Substitutions in a minibinder against an archaeal transglutaminase-like protein

Our target was a transglutaminase-like domain-containing protein from Archaea.

Target sequence: MNLRTLWSAVARWTPWVFVAPRRYVGRGTKWGTFDFESWTERYEWREDEWNGWFDVARTPGETVEAETGDCEDYALVAASWALARGRTPVGLGFCFTSRLPVPRHAIAYDRDRVYSSGEVREESVDAFLDRTEYTWALRRRLA

Starting binder sequence: MTRDEKIVDVLKRLIDLLKQQRRLDDRAREGGEPDEEEQEEVRRKMEELAKEIGMTYEELMQVIFDNLDDDGNPSEEQAQAFLDRMRKHFQ

Every structure and binding effect here was predicted by computer, not measured at the bench.

We begin with Arg22Pro+Asp25Val+Asp66Glu, whose predicted consequence was weakened binding. In the binder's first helix, Arg22 had hydrogen-bonded to the backbone of target Arg12 and rested against target Trp13, while both aspartates had only grazed the target. The candidate could not be placed reliably. Proline cannot donate that bond and tends to disrupt helices, making it a suspect among the three substitutions. The starting design remained the incumbent.

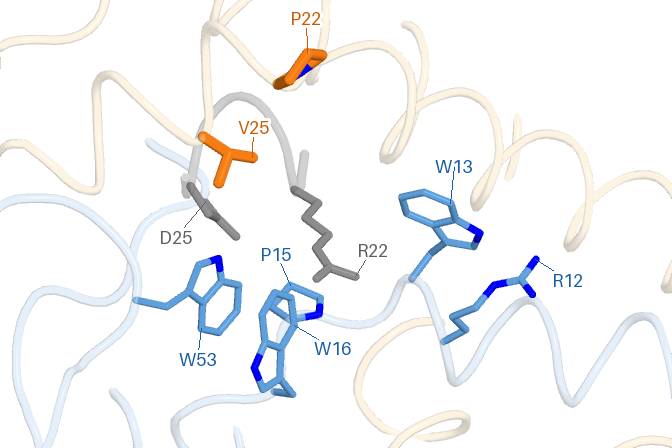
Arg22Pro+Asp25Val overlaid on the earlier pose near target Arg12, Trp13 and Pro15, with old side chains gray, new ones orange and target residues blue. Each close-up shows one of several predicted models, with close polar atoms joined by dashes; a bond that most other predictions lack is treated as absent in the text.

As for Asp25Ile+Glu58Phe, the binder ended up with far worse predicted binding than the incumbent. Asp25 had brushed target Pro15, and Glu58, in the third helix, had lain against target Trp136. Two bulky hydrophobic groups may have been hard to accommodate, but no dependable arrangement emerged to show it.

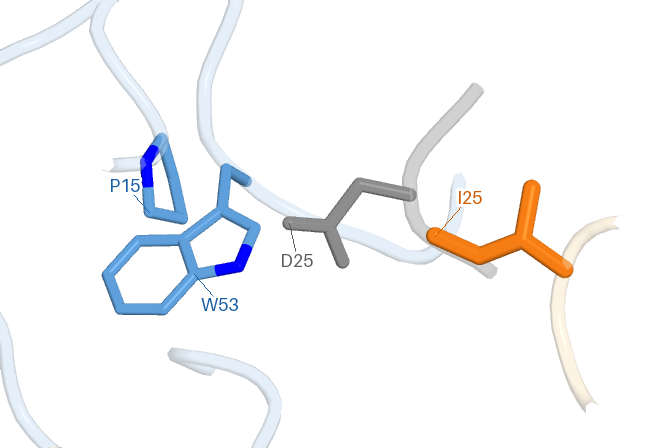
Asp25Ile overlaid on the earlier pose beside target Pro15 and Trp53.

It seemed from the modelling that the Glu40Lys candidate bound less strongly than the incumbent. Glu40, in the second helix, had made slight contact with target Arg99 and Leu100. The new placement was uncertain, though a positive charge near that arginine could plausibly have been repelled.

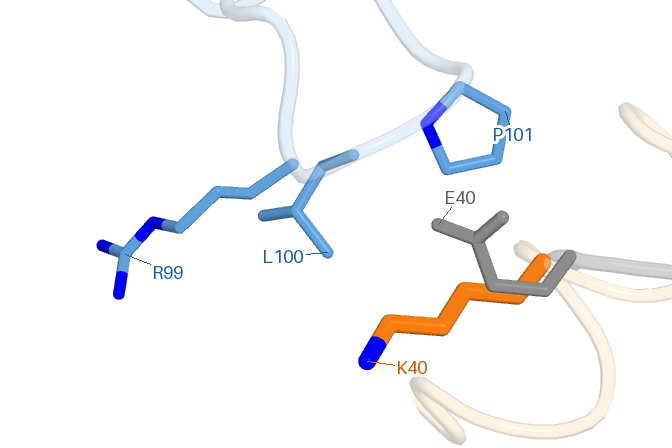
Glu40Lys beside target Arg99, Leu100 and Pro101.

The double substitution Asp25Ala+Glu58Pro was predicted to strengthen binding. Ala25 settled against target Trp53, and Pro58 kept the contact with target Trp136. Elsewhere, binder Gln21 gained a hydrogen bond to the backbone of target Pro101, and binder Val42 met that same proline, although binder Arg22 lost its bond to target Arg12. A small, helix-friendly alanine may have suited the tryptophan better than a charged or branched side chain, but neither substitution was tested alone. This candidate became the incumbent.

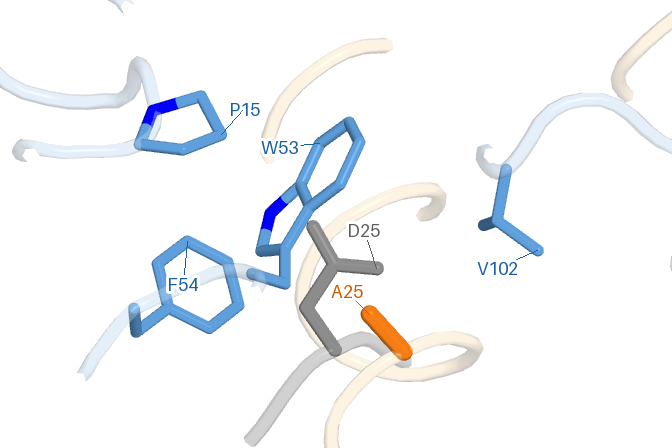
Asp25Ala among target Pro15, Trp53, Phe54 and Val102.

Of the two, the incumbent and the Phe65Trp+Leu68Gln candidate, the better predicted binder was the incumbent. Phe65, in the third helix, had nestled among target Thr14, Phe18, Leu138 and Arg140. Tryptophan kept most of these neighbours and added a hydrogen bond to the backbone of target Arg139. In the following loop, however, Gln68 only skimmed target Val19, where leucine had sat snugly. Losing that hydrophobic contact may have mattered, as may the larger ring.

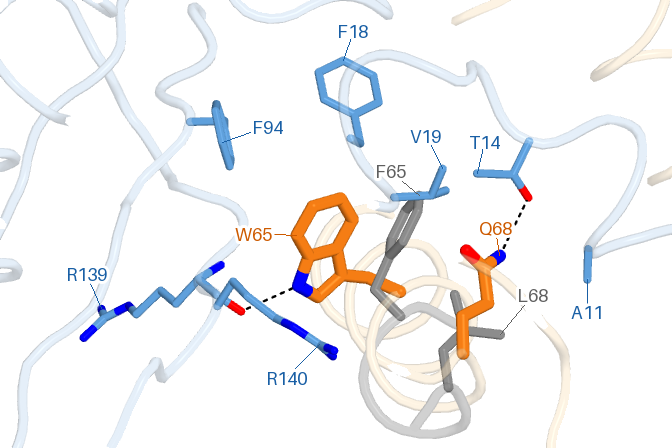
Phe65Trp+Leu68Gln near target Thr14, Phe18, Val19, Arg139 and Arg140.

Carrying Tyr57Leu, the binder was severely impaired in predicted binding relative to the incumbent. This third-helix tyrosine had done two jobs, lying against target Trp136 and hydrogen-bonding to the backbone of target Pro101. Leucine has neither the ring nor the hydroxyl, which may explain why the candidate found no convincing fit.

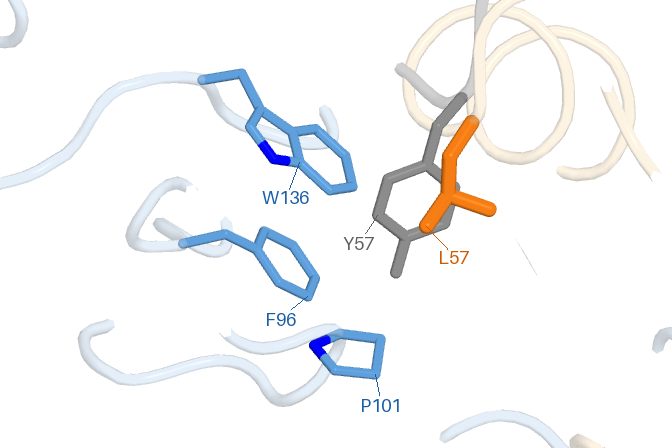
Tyr57Leu beside target Phe96, Pro101 and Trp136.

The computed consequence of Gln39Met was strengthened binding. In the second helix, glutamine had touched target Leu100 and Pro101, whereas methionine lay against target Trp50 and Pro101. A flexible, nonpolar side chain probably suited those two rings better. Binder Pro34 also reached target Trp50, and binder Glu40 formed a salt bridge with target Arg99. This candidate took over as incumbent.

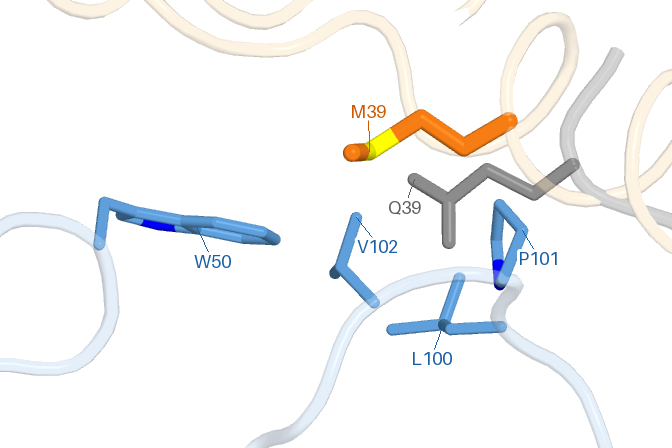
Gln39Met among target Trp50, Leu100, Pro101 and Val102.

As for Asp70Glu+Leu83Phe, the binder ended up binding about as well as before in the prediction. At loop position 70, the longer acid retained the salt bridge with target Arg22. In the fourth helix, Phe83 met target Leu3 just as leucine had. Similar chemistry apparently did similar work, and the incumbent stayed.

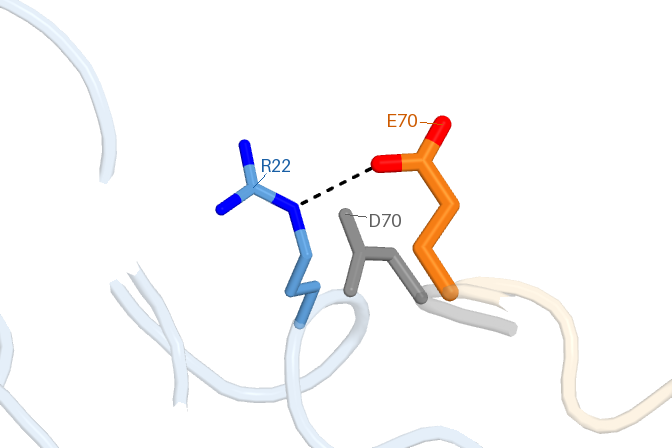
Asp70Glu beside target Arg22.

The Gln21His+Ala79Gly+Leu83Phe candidate seemed, by computation, to bind less strongly than the incumbent. Gln21, in the first helix, had rested on target Pro101; histidine also bonded to that residue's backbone and reached target Trp53 and Val102. Binder position 79 remained marginal to the interface, and Phe83 still met target Leu3. These contacts did not explain the decline, although glycine may have loosened the fourth helix.

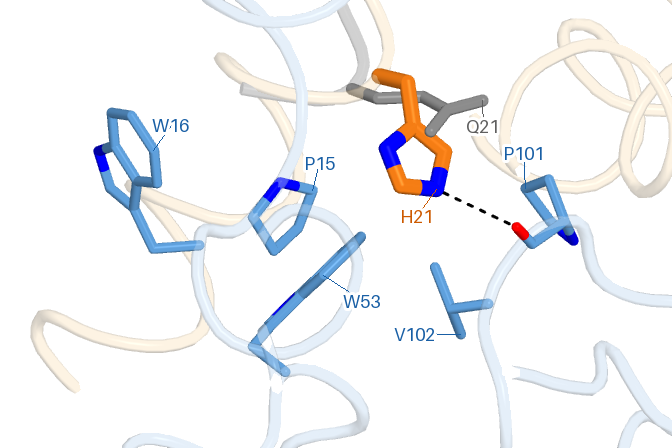
Gln21His near target Trp53, Pro101 and Val102.

The triple substitution Gln62Phe+Val63Leu+Leu83Phe was predicted to weaken binding greatly. In the third helix, Gln62 had contacted target Leu138 and hydrogen-bonded to the backbone of target Arg139, while Val63 had only brushed target Trp7. A phenylalanine side chain could not supply that bond, but with three changes and no trustworthy placement, the cause stayed open.

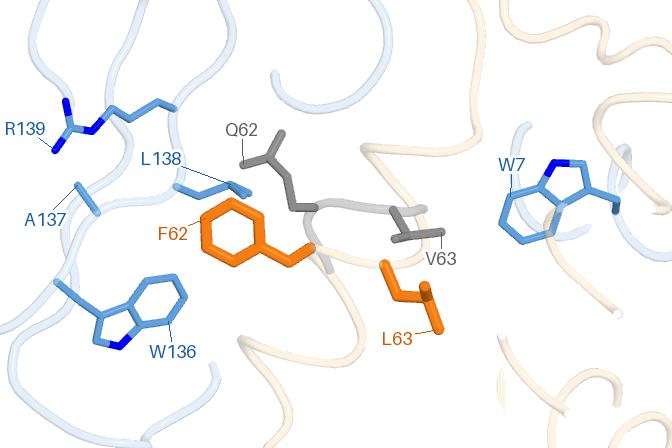
Gln62Phe+Val63Leu near target Trp7, Leu138 and Arg139.

Between the incumbent and the Leu68Arg candidate, the better modelled binder was the incumbent. Arginine preserved the loop's contact with target Val19 and added hydrogen bonds to target Ala11 and Arg140. Farther away, though, binder Tyr57 lost its bond to target Pro101, and contacts with target Trp13 and Ser98 lapsed. The local gains may have come at the price of a poorer overall fit.

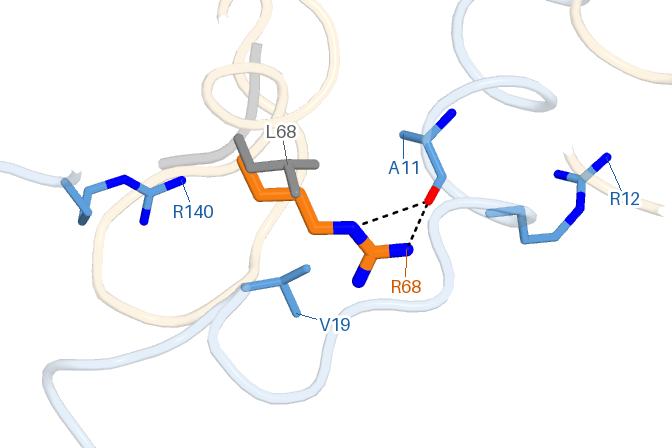
Leu68Arg among target Ala11, Arg12, Val19 and Arg140.

Carrying Val42Trp+Gln80Asp, the binder fell below the incumbent in expected binding. Trp42, in the second helix, touched target Pro101 as valine had, and the previously unengaged position 80, in the fourth helix, gained a salt bridge with target Arg4. Yet binder Pro34 and Met39 both parted from target Trp50. Perhaps the large ring displaced them, though the pair was never separated.

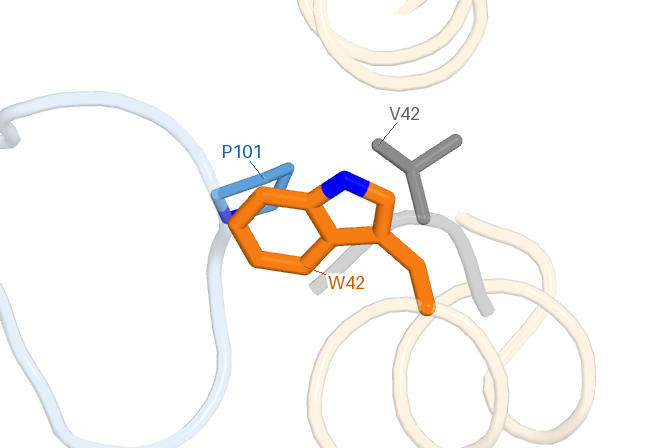
Val42Trp beside target Pro101.

The predicted consequence of Leu83Phe alone was preserved binding. Either hydrophobic side chain lay against target Leu3, and the incumbent kept its leucine. This suggested that the two earlier setbacks containing Leu83Phe owed more to the accompanying substitutions.

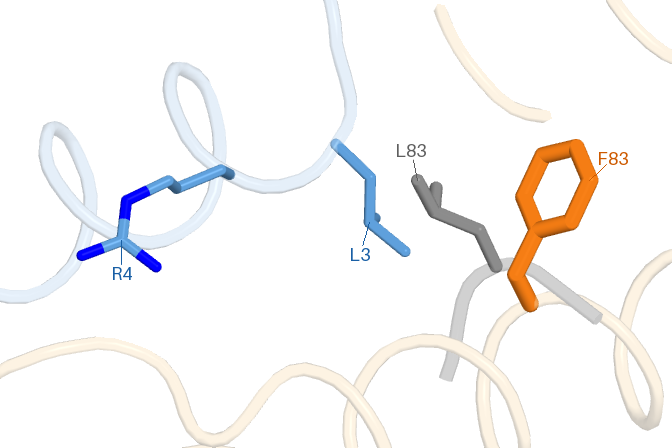
Leu83Phe beside target Leu3 and Arg4.

As for Ile15Thr+Val63Ala+Asp70Pro, the binder ended up with better predicted binding. Thr15, in the first helix, gave up isoleucine's contacts with target Leu6 and Ala9, and Ala63 no longer grazed target Trp7. Pro70 traded the salt bridge with target Arg22 for a hydrogen bond between their backbones and also reached target Leu142. The backbones of binder Leu68 and Asp69 gained bonds to target Arg140. Proline may have held the loop in a favorable shape, though its contribution was not isolated. All three substitutions passed into the new incumbent.

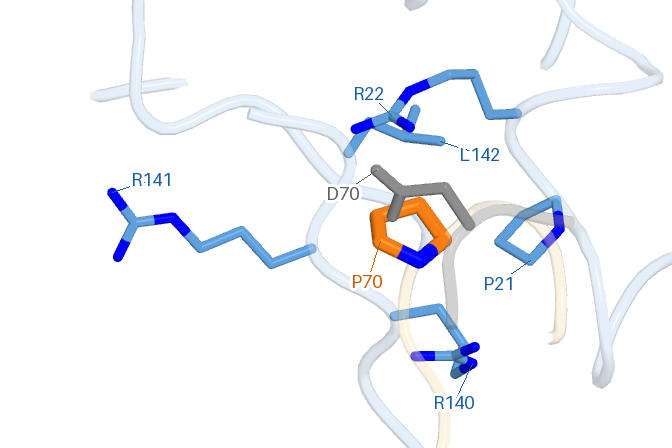
Asp70Pro near target Arg22, Arg140 and Leu142.

On this new background, the Leu83Phe candidate appeared in the modelling to bind less strongly than the incumbent. The ring kept leucine's contact with target Leu3 and added target Leu6, so the contacts offered no explanation. Tolerance for this substitution apparently depended on the rest of the binder.

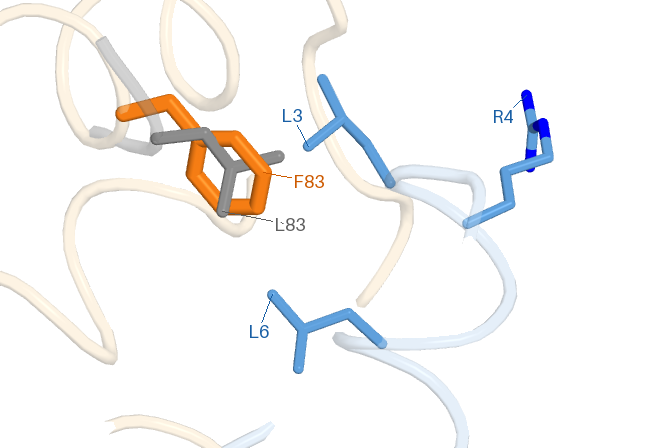
Leu83Phe beside target Leu3, Arg4 and Leu6.

The loop substitution Asn73Tyr was computed to weaken binding. Neither side chain made lasting contact with the target. Binder Pro70 lost touch with target Leu142 while binder Gln62 regained target Leu138, so the effect was presumably indirect, perhaps through the loop's shape.

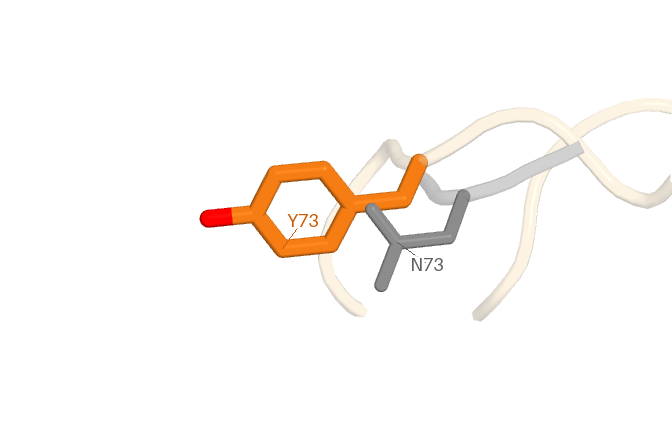
Asn73Tyr, with no target residue near enough to be drawn.

Of the incumbent and the Asn67His candidate, the better predicted binder was the incumbent. At the end of the third helix, both side chains leaned on target Trp7. Binder Val8 lost target Met1 and binder Gln62 gained target Leu138, an exchange that did not clearly account for the decline.

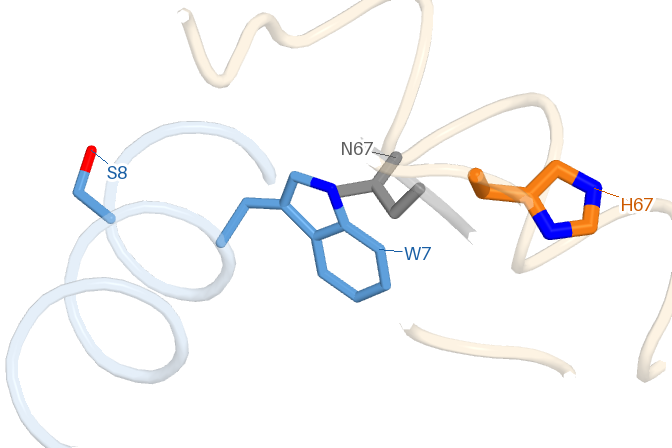
Asn67His beside target Trp7 and Ser8.

The best design overall therefore carried Ile15Thr+Asp25Ala+Gln39Met+Glu58Pro+Val63Ala+Asp70Pro. It was predicted to bind far better than the starting design, with a confidently modelled interface.

Final binder sequence: MTRDEKIVDVLKRLTDLLKQQRRLADRAREGGEPDEEEMEEVRRKMEELAKEIGMTYPELMQAIFDNLDPDGNPSEEQAQAFLDRMRKHFQ

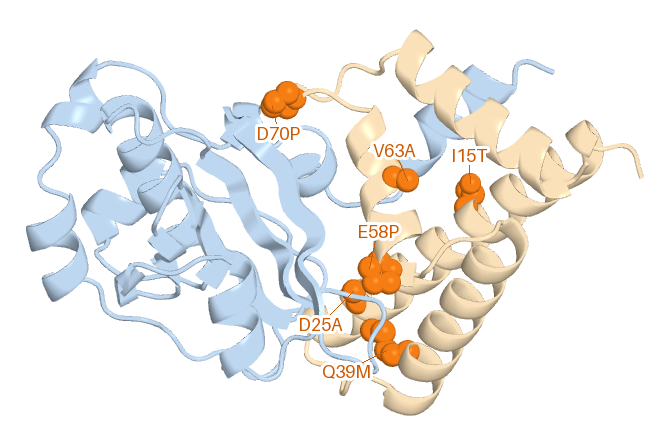
The whole final complex, with the target pale blue, the binder pale orange and side chains that differ from the start as orange spheres.

So what did this target want from a binder? Around target Trp50, Trp53 and Pro101, the predictions favored nonpolar side chains of modest bulk: methionine at binder position 39, the only gain traced to a single substitution, alongside alanine at 25 and valine at 42. They favored tyrosine at 57, joining target Trp136 to the backbone of Pro101, and glutamate at 40, facing target Arg99.

Along the target strand from Leu138 to Leu142 and the neighbouring target Phe18 and Val19, the favored designs offered a hydrogen-bonding glutamine at 62, hydrophobic Phe65 and Leu68, and a loop that bonded through its backbone, with proline at 70. Target Leu3 and Trp7 were served by binder Leu83 and Asn67, and larger replacements brought no predicted gain.

The predictions argued against reversing the charge at 40, swapping Tyr57 for leucine, putting polar or charged side chains at 68, or placing tyrosine at 73. Less certainly, since these came in combinations, they disfavored bulky aromatics at 42, 58 and 62, branched residues at 25, proline at 22 and glycine at 79. New contacts at one position were often not enough to improve predicted binding, particularly when established ones slipped elsewhere.